Researcher: The target is RNA 2'-phosphotransferase from Aeromonas veronii.

Target sequence: MPPIALYHSTSPELARIILKDGLLPMGRQYVHLSIDIDTAIQVGRRKSNKPVLLQIETDGAMKNGTIFYRGNDIVWLANHISSEFIASHVQE

Starting antibody Fv, with heavy (HC) and light (LC) chains each numbered sequentially: VH: EVQLQQSGTVLARPGASVKMSCEASGYTFRDYYMHWLKKRPGQGLEWIGTIFAYNGKTSYNQRFKGKAKLTAVTSTSTAYMELSSLTNEDSAVYYCTRYQLLGKRSKYFDYWGQGTTLTVSS VL: DIQMTQTTSSLSASLGDRVTISCRASQDIEKLLTWYQQKPDGTVKLLIYYASNLQSGVPSRFSGSGSGTDYSLTISNLEQEDVANYFCQQSDKLPFTFGGGTKLEIK

Predicted structure:
């Protein structure tokens, strides 16, 4: 079973799209999610100098039909995640 | 068991500064925002601001910028609020509270400290 | 800032009654409304989030409803332990804002 929270970090532009439309595989079979904030930030820095950290509520997403798979020790996979289970870490 | 233990009652004079604490236990302190609220009699709660313990970054209600300063010490799982240039308007009960941020529809204050009473008198 | 209004500042009712506490937002907050209970000893407990979702461990006699700008908390089968101040909070936009509270008394 996945942790109650998983993380995704990406560019500000993509984050706005994800917060509106949800997190989709985008040409992959699965969405890739990090187990913690440190891992997510490292991945996000490959995409942007100022990555936005997103948090996924896994319990709600599963009840809404998302299926989570363990990828490895630090990565989980999902088919898709509705935007209603995604929140932005927003601060100055 | 999640607990937020706030520091004791403070009596202060106008113009002084006070620093109060909120010691957290029972959860991974660095993964959560800590928020601070002000309660005066006959008024609703006011949101002062928040600190993300992971990186120490803060966001303030504009009404409290320059009045309140939030810090956090991860090694002791303790958040702090300093209030400066005290006036009678600062006399209130102050709460720390853990902000649960799970998803768009799951955002709330799930655990609250017991409150710290500040009395500013001449 | 989003203004949150609870027009009833105090409410007196009898044991076993059903009471409804109202909360109004100055703009649509899309159900991002939370209800809290503050007991006379000062302790604060989360009751309802997202307008109608009951927090774990809260008795089912508490319920919430509403959308847009108008929200309510209903307490059925009122018990002595329900003597408290009840206040709402919007989490749609910073700064977070709160209703002024409604004090519930028995008798």
């Amino acid at each position: 079973m996945p942790p109650i929270a998983l993380y995704h970090s990406t560019s500000p532009e993509l984050a706005r799209i994800i917060l509106k439309d949800g997190l989709l595989p985008m040409g992959r079979q699965y969405v890739h999610l990090s187990i913690d904030i440190d891992t997510a930030i490292q991945v996000g820095r490959r995409k942007s100098n100022k990555p936005v950290l997103l948090q996924i509520e896994t319990d709600g997403a599963m009840k809404n039909g998302t299926i989570f798979y363990r990828g490895n020790d630090i990565v989980w996979l999902a088919n898709h995640i509705s935007s209603e289970f995604i929140a932005s870490h927003v601060q100055e | 068991e999640v607990q937020l233990q706030q520091s004791g009652t403070v009596l202060a004079r106008p113009g002084a500064s006070v620093k109060m604490s909120c010691e957290a236990s029972g959860y991974t302190f660095r993964d959560y925002y800590m928020h601070w609220l002000k309660k005066r009699p006959g008024q609703g709660l006011e949101w002062i601001g928040t600190i993300f313990a992971y990186n120490g970054k803060t966001s303030y209600n504009q009404r409290f910028k320059g009045k309140a300063k939030l810090t956090a010490v991860t090694s002791t799982s303790t958040a702090y609020m300093e209030l400066s240039s005290l006036t009678n308007e600062d006399s209130a009960v102050y709460y720390c509270t853990r902000y649960q941020l799970l998803g768009k529809r799951s955002k709330y204050f799930d655990y609250w400290g017991q409150g710290t009473t500040l009395t500013v008198s001449s | 800032d989003i203004q949150m209004t609870q027009t009833t500042s105090s409410l007196s009712a009898s044991l076993g009654d059903r009471v409804t506490i109202s909360c109004r937002a100055s703009q649509d907050i899309e159900k991002l409304l939370t209800w809290y209970q503050q007991k006379p000893d000062g302790t604060v407990k989360l009751l309802i989030y997202y307008a109608s979702n009951l927090q774990s461990g809260v008795p089912s006699r508490f319920s919430g409803s509403g959308s847009g700008t108008d929200y309510s908390l209903t307490i059925s089968n009122l018990e002595q332990e329900d003597v408290a101040n009840y206040f709402c909070q919007q989490s749609d936009k910073l700064p977070f804002t709160f209703g002024g509270g409604t004090k519930l008394e028995i008798k």

Every structure and binding outcome here is computed rather than measured.

Would HC Y54→V, K57→T and S59→R together, all in CDR-H2, make the binder better?

Modeller: Probably not; predicted binding is worse. HC Y54 lies against target I37, D38 and I41 and hydrogen-bonds to D38, whereas valine only grazes D38. HC T57 gives up lysine's contact with target Q91, and HC R59 newly reaches target V90. The lost tyrosine contacts may matter, but the edits can't be separated here. The start remains the running best.

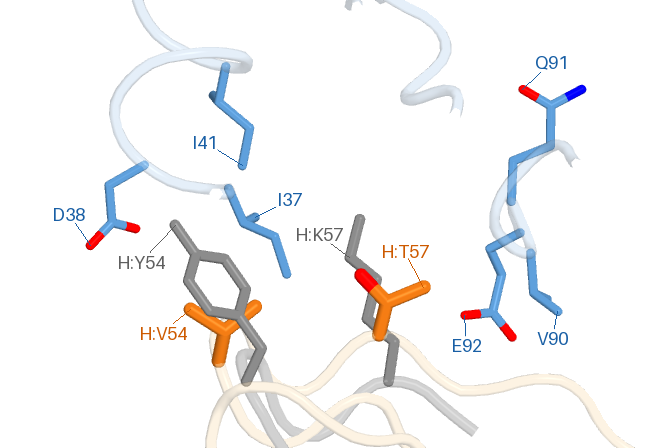
HC Y54→V and K57→T near target I37, D38, I41 and Q91, with old side chains gray, new ones orange and target residues blue. Throughout, dashed lines are the polar contacts of just the one model drawn; the discussion ignores those that don't recur across predictions.

Researcher: How would you characterise the impact of HC L102→Y, in CDR-H3, on the bound state?

Modeller: It is predicted to be destabilised. HC L102 rests against target E57, and their backbones share a hydrogen bond. Tyrosine keeps both interactions and also reaches target I4, so the contacts don't explain the decline.

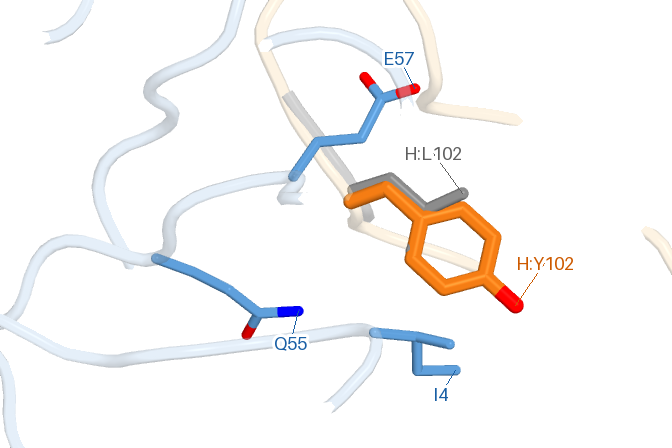
HC L102→Y with target I4, Q55 and E57.

Researcher: Does HC L102→Q undermine what the running best already does well?

Modeller: Yes, in the prediction it does. Glutamine preserves the packing and backbone bond with target E57, but HC K104 loses its backbone bond to target I86. The substitution may unsettle the loop further along.

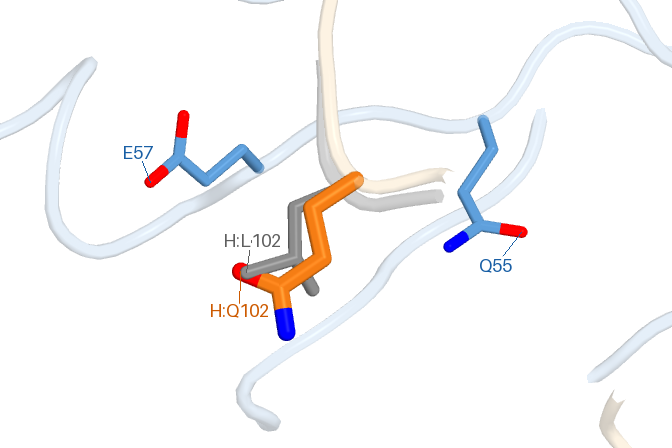
HC L102→Q with target Q55 and E57.

Researcher: What verdict would you give HC Y33→T, in CDR-H1?

Modeller: Unfavourable; predicted binding goes down. HC Y33 presses against target H89 and hydrogen-bonds to it. Threonine appears too short for that and merely brushes target V90. The HC K104 bond to target I86 also goes. New contacts elsewhere, including a salt bridge from HC K57 to target E92, don't compensate.

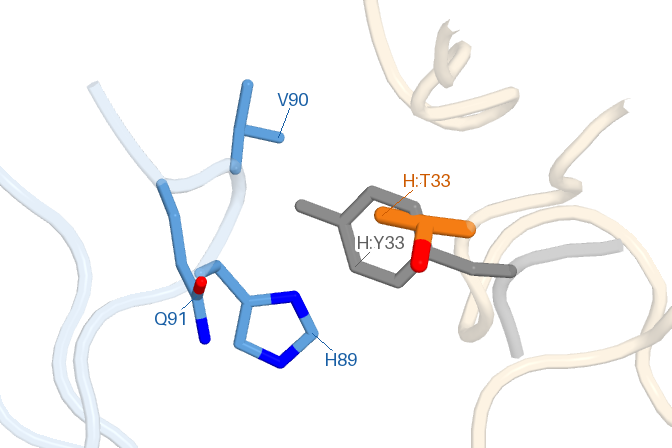
HC Y33→T with target H89, V90 and Q91.

Researcher: Is the combination of HC N55→V, K57→S and S59→N an upgrade?

Modeller: No, a predicted downgrade. HC positions 55 and 59 have no stable contact beforehand. Now HC V55 skims target I41, and HC N59 hydrogen-bonds to the backbone of target Q91. However, HC S57 loses lysine's packing against Q91. Both designs that shorten HC K57 do worse, although neither isolates it.

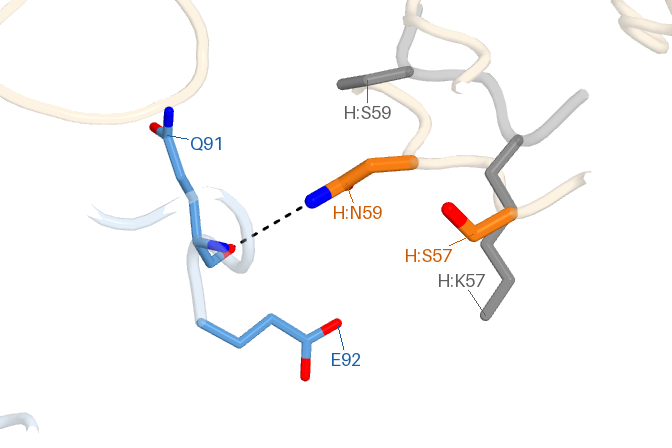
HC S59→N and K57→S with target Q91 and E92.

Researcher: Would HC L102→V make the binder better?

Modeller: Probably not; it looks worse in the model. Valine still touches target E57 but loses the backbone bond. HC K104 loses its bond to target I86, and HC R105 stops packing against target E84, while HC D31 gains contact with target I37. A side chain branched so close to the backbone may suit this loop poorly.

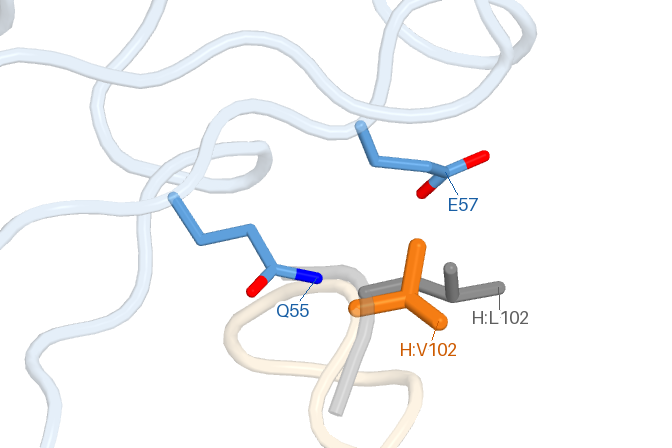
HC L102→V with target Q55 and E57.

Researcher: What does HC Y54→V do to the bound state on its own?

Modeller: It is expected to destabilise it. Valine makes only glancing contact with target I37 and D38, losing I41 and the hydrogen bond to D38. Tyrosine seems well matched to this helix, with a ring to cover the isoleucines and a hydroxyl for the aspartate. Nothing has yet displaced the start.

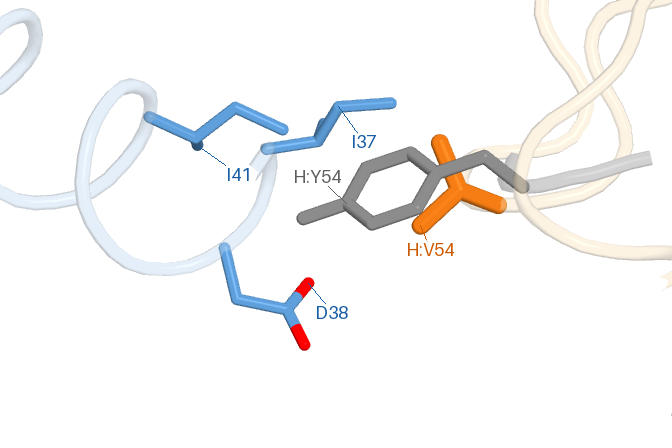
HC Y54→V with target I37, D38 and I41.

Researcher: Does HC S106→R, in CDR-H3, undermine the running best?

Modeller: No, it is predicted to build on it. Serine hydrogen-bonds to target E57, while arginine lies along that glutamate and forms a salt bridge with it. HC L102 also gains contact with target I4. A long, positive side chain plausibly suits this acidic spot. The edit is carried forward into a new running best.

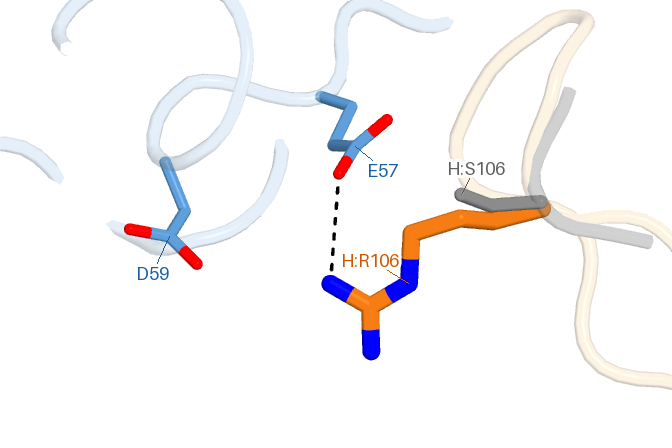
HC S106→R with target E57 and D59.

Researcher: What is your verdict on HC Y33→F, Y54→F and R106→V together?

Modeller: Strongly unfavourable; predicted binding falls a long way. In the running best, HC Y33 hydrogen-bonds to target H89 and the V90 backbone, HC Y54 hydrogen-bonds to target D38, and HC R106 pairs with target E57. The edits strip away both hydroxyls and the charge, which may explain the fall. The binder can't be placed reliably, so there are no new contacts to interpret, and no single edit can be blamed.

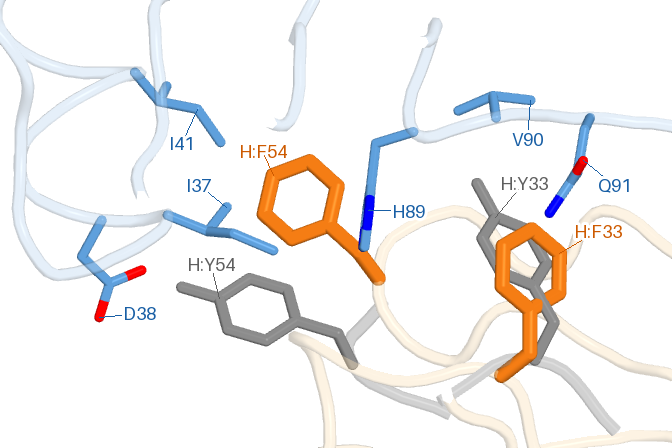
HC Y33→F and Y54→F with target I37, D38, I41, H89 and V90.

Researcher: Is HC R105→K an upgrade?

Modeller: No, the model makes it a downgrade. Lysine keeps the packing and salt bridge with target E84, but loses arginine's backbone bond to E84 and its contact with target F85. The backbone bonds from HC L102 to target E57 and HC K104 to target I86 go too. Charge alone seems insufficient, and arginine's broader tip may help seat the loop.

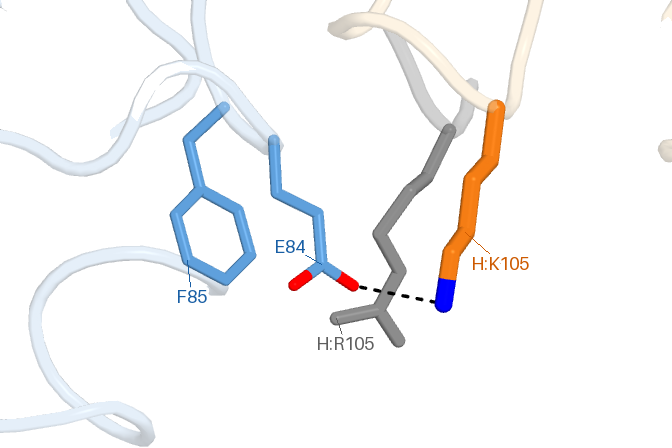
HC R105→K with target E84 and F85.

Researcher: Would HC Y33→E make the binder better?

Modeller: Probably, yes; predicted binding improves. Glutamate takes over tyrosine's role, packing against target H89 and V90 and hydrogen-bonding to H89 and the V90 backbone. Given threonine's result, the position seems to need reach and a polar tip more than a ring.

The surroundings shift as well. HC T50, F52 and L102 gain contact with target V90, L53 and A5, respectively, while CDR-H3 loses backbone bonds from HC L101, L102 and K104 to target Q55, E57 and I86. Those particular bonds therefore look dispensable in this setting. HC E33 joins R106 in the running best.

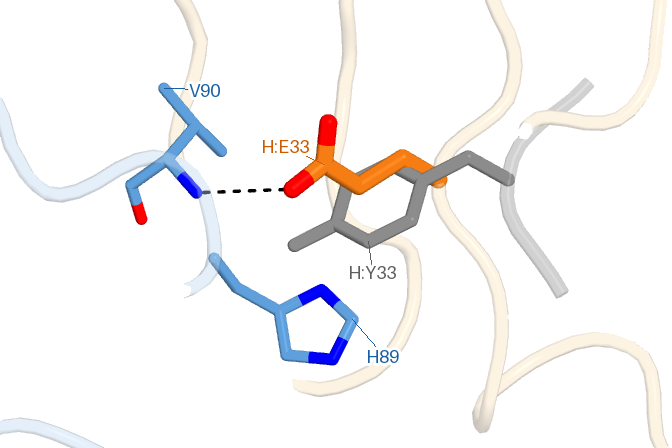
HC Y33→E with target H89 and V90.

Researcher: How would you characterise the combined impact of HC L101→F, L102→S and R105→M?

Modeller: The modelled bound state is greatly destabilised. HC F101 keeps target H89 but trades A87 for Q55. HC L102 covers target I4, A5 and E57, whereas serine hardly reaches Q55 and E57. HC R105, which in this running best pairs with target E57 and touches F85, becomes an uncharged methionine that only brushes target E84. Backbone bonds from HC L102 and G103 to target Q55 also disappear. The combined losses presumably outweigh new contacts around target V90.

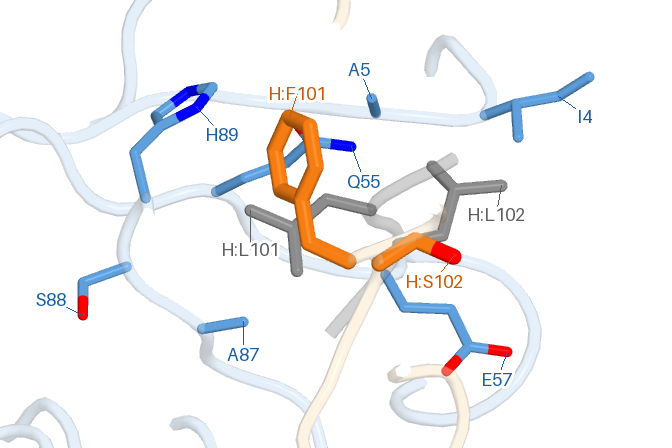
HC L101→F and L102→S with target I4, A5, Q55, E57, A87 and H89.

Researcher: Does HC R30→K, in CDR-H1, undermine the running best?

Modeller: No, predicted binding keeps pace. Both residues form a salt bridge with target D38, so either positive side chain seems to serve here, unlike at HC 105. With no clear gain, arginine stays.

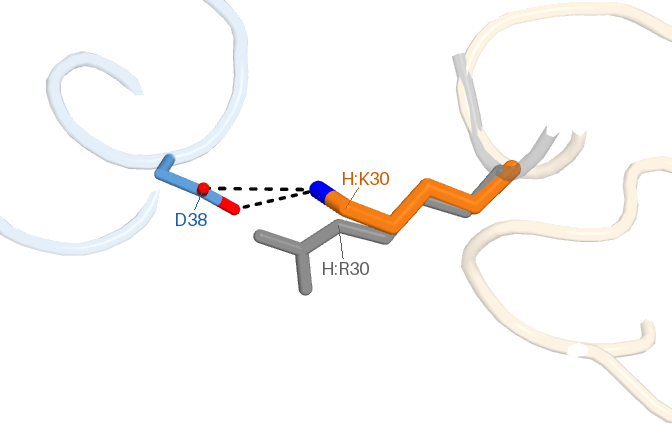
HC R30→K with target D38.

Researcher: What verdict would you give HC G103→L?

Modeller: Very unfavourable; predicted binding drops sharply. HC G103 hydrogen-bonds through its backbone to target Q55, and with leucine the model finds no trustworthy bound arrangement. There may be no room for a side chain, or the loop may need a bend that glycine adopts more easily.

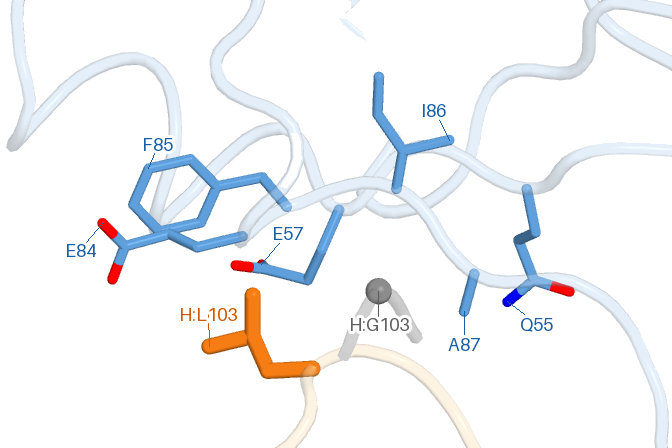
HC G103→L with target Q55, E57 and E84 to A87.

Researcher: Is HC L101→Q an upgrade?

Modeller: No, a large predicted downgrade. Leucine sits against target A87 and H89. Glutamine keeps A87 and adds hydrogen bonds to target Q55 and the S88 backbone, but loses H89, and HC G103 loses its bond to Q55. Extra contacts at target V90 and Q91 don't rescue it. Burying a polar amide in place of leucine may cost more than the new bonds repay.

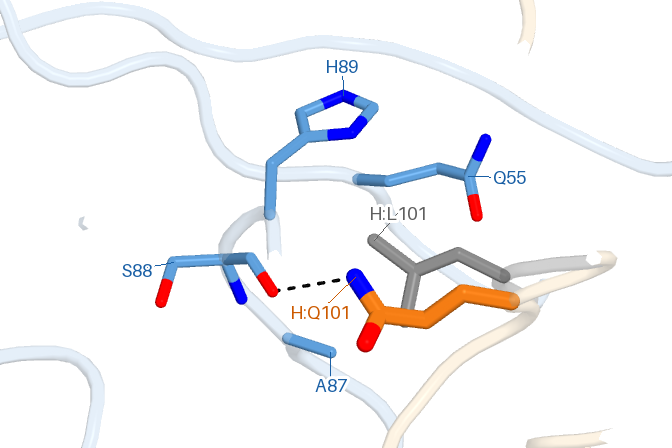
HC L101→Q with target Q55, A87, S88 and H89.

Researcher: Would HC A53→P, HC L102→Y and LC S91→G together make the binder better?

Modeller: Probably, yes; the combination is predicted to bind better and becomes the running best. HC Y102 retains leucine's packing against target I4, A5 and E57, and its backbone bonds to the E57 backbone instead of Q55. HC 53, in CDR-H2, and LC 91, in CDR-L3, make no lasting target contact before or after, so any effect is probably through loop shape.

Elsewhere, HC H35 and W47 close in on target V90, and HC E33 reaches target Q91. HC G103 and K104 lose backbone bonds to target Q55 and E84, and HC R105 loses its salt bridge to target E57. No single edit earns the credit, especially as HC L102→Y alone does worse in the starting design.

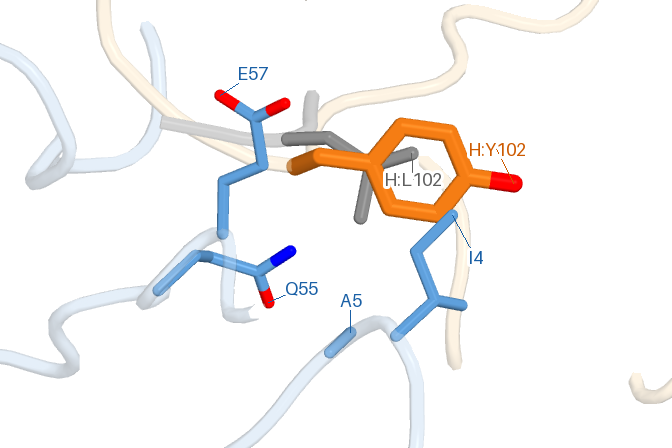
HC L102→Y with target I4, A5, Q55 and E57.

Researcher: Which design is best overall?

Modeller: That last one, carrying HC Y33→E, A53→P, L102→Y and S106→R with LC S91→G. It is predicted to bind far better than the start, and its interface is modelled with confidence.

Final sequence: VH: EVQLQQSGTVLARPGASVKMSCEASGYTFRDYEMHWLKKRPGQGLEWIGTIFPYNGKTSYNQRFKGKAKLTAVTSTSTAYMELSSLTNEDSAVYYCTRYQLYGKRRKYFDYWGQGTTLTVSS VL: DIQMTQTTSSLSASLGDRVTISCRASQDIEKLLTWYQQKPDGTVKLLIYYASNLQSGVPSRFSGSGSGTDYSLTISNLEQEDVANYFCQQGDKLPFTFGGGTKLEIK

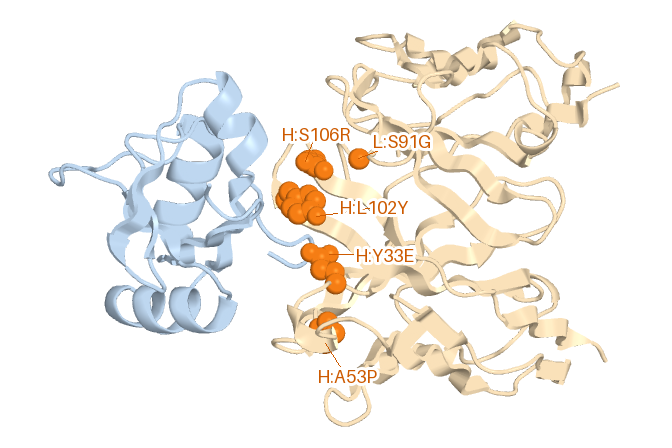
The final complex, with the target pale blue, the binder pale orange and side chains that differ from the start as orange spheres.

Researcher: What does this target want from a binder?

Modeller: Around target H89, the predictions favour a polar side chain with enough reach at HC 33, glutamate being the best tried, and leucine at HC 101. Neighbouring target V90 ends up surrounded by HC H35, W47, T50 and Y99 and LC L94 and F96. On the helix bearing target I37, D38 and I41, they favour tyrosine at HC 54 and accept arginine or lysine at HC 30.

Near acidic target E57 and E84, they favour arginine at HC 105 and 106, although in the final model R106 only packs against E57 and R105 pairs with E84. They also favour glycine at HC 103, and leucine at HC 102, or tyrosine alongside the other final edits.

The predictions argue against short side chains at HC 33 and 54, glutamine at HC 101, glutamine or valine at HC 102, bulk at HC 103, and stripping several polar contacts at once.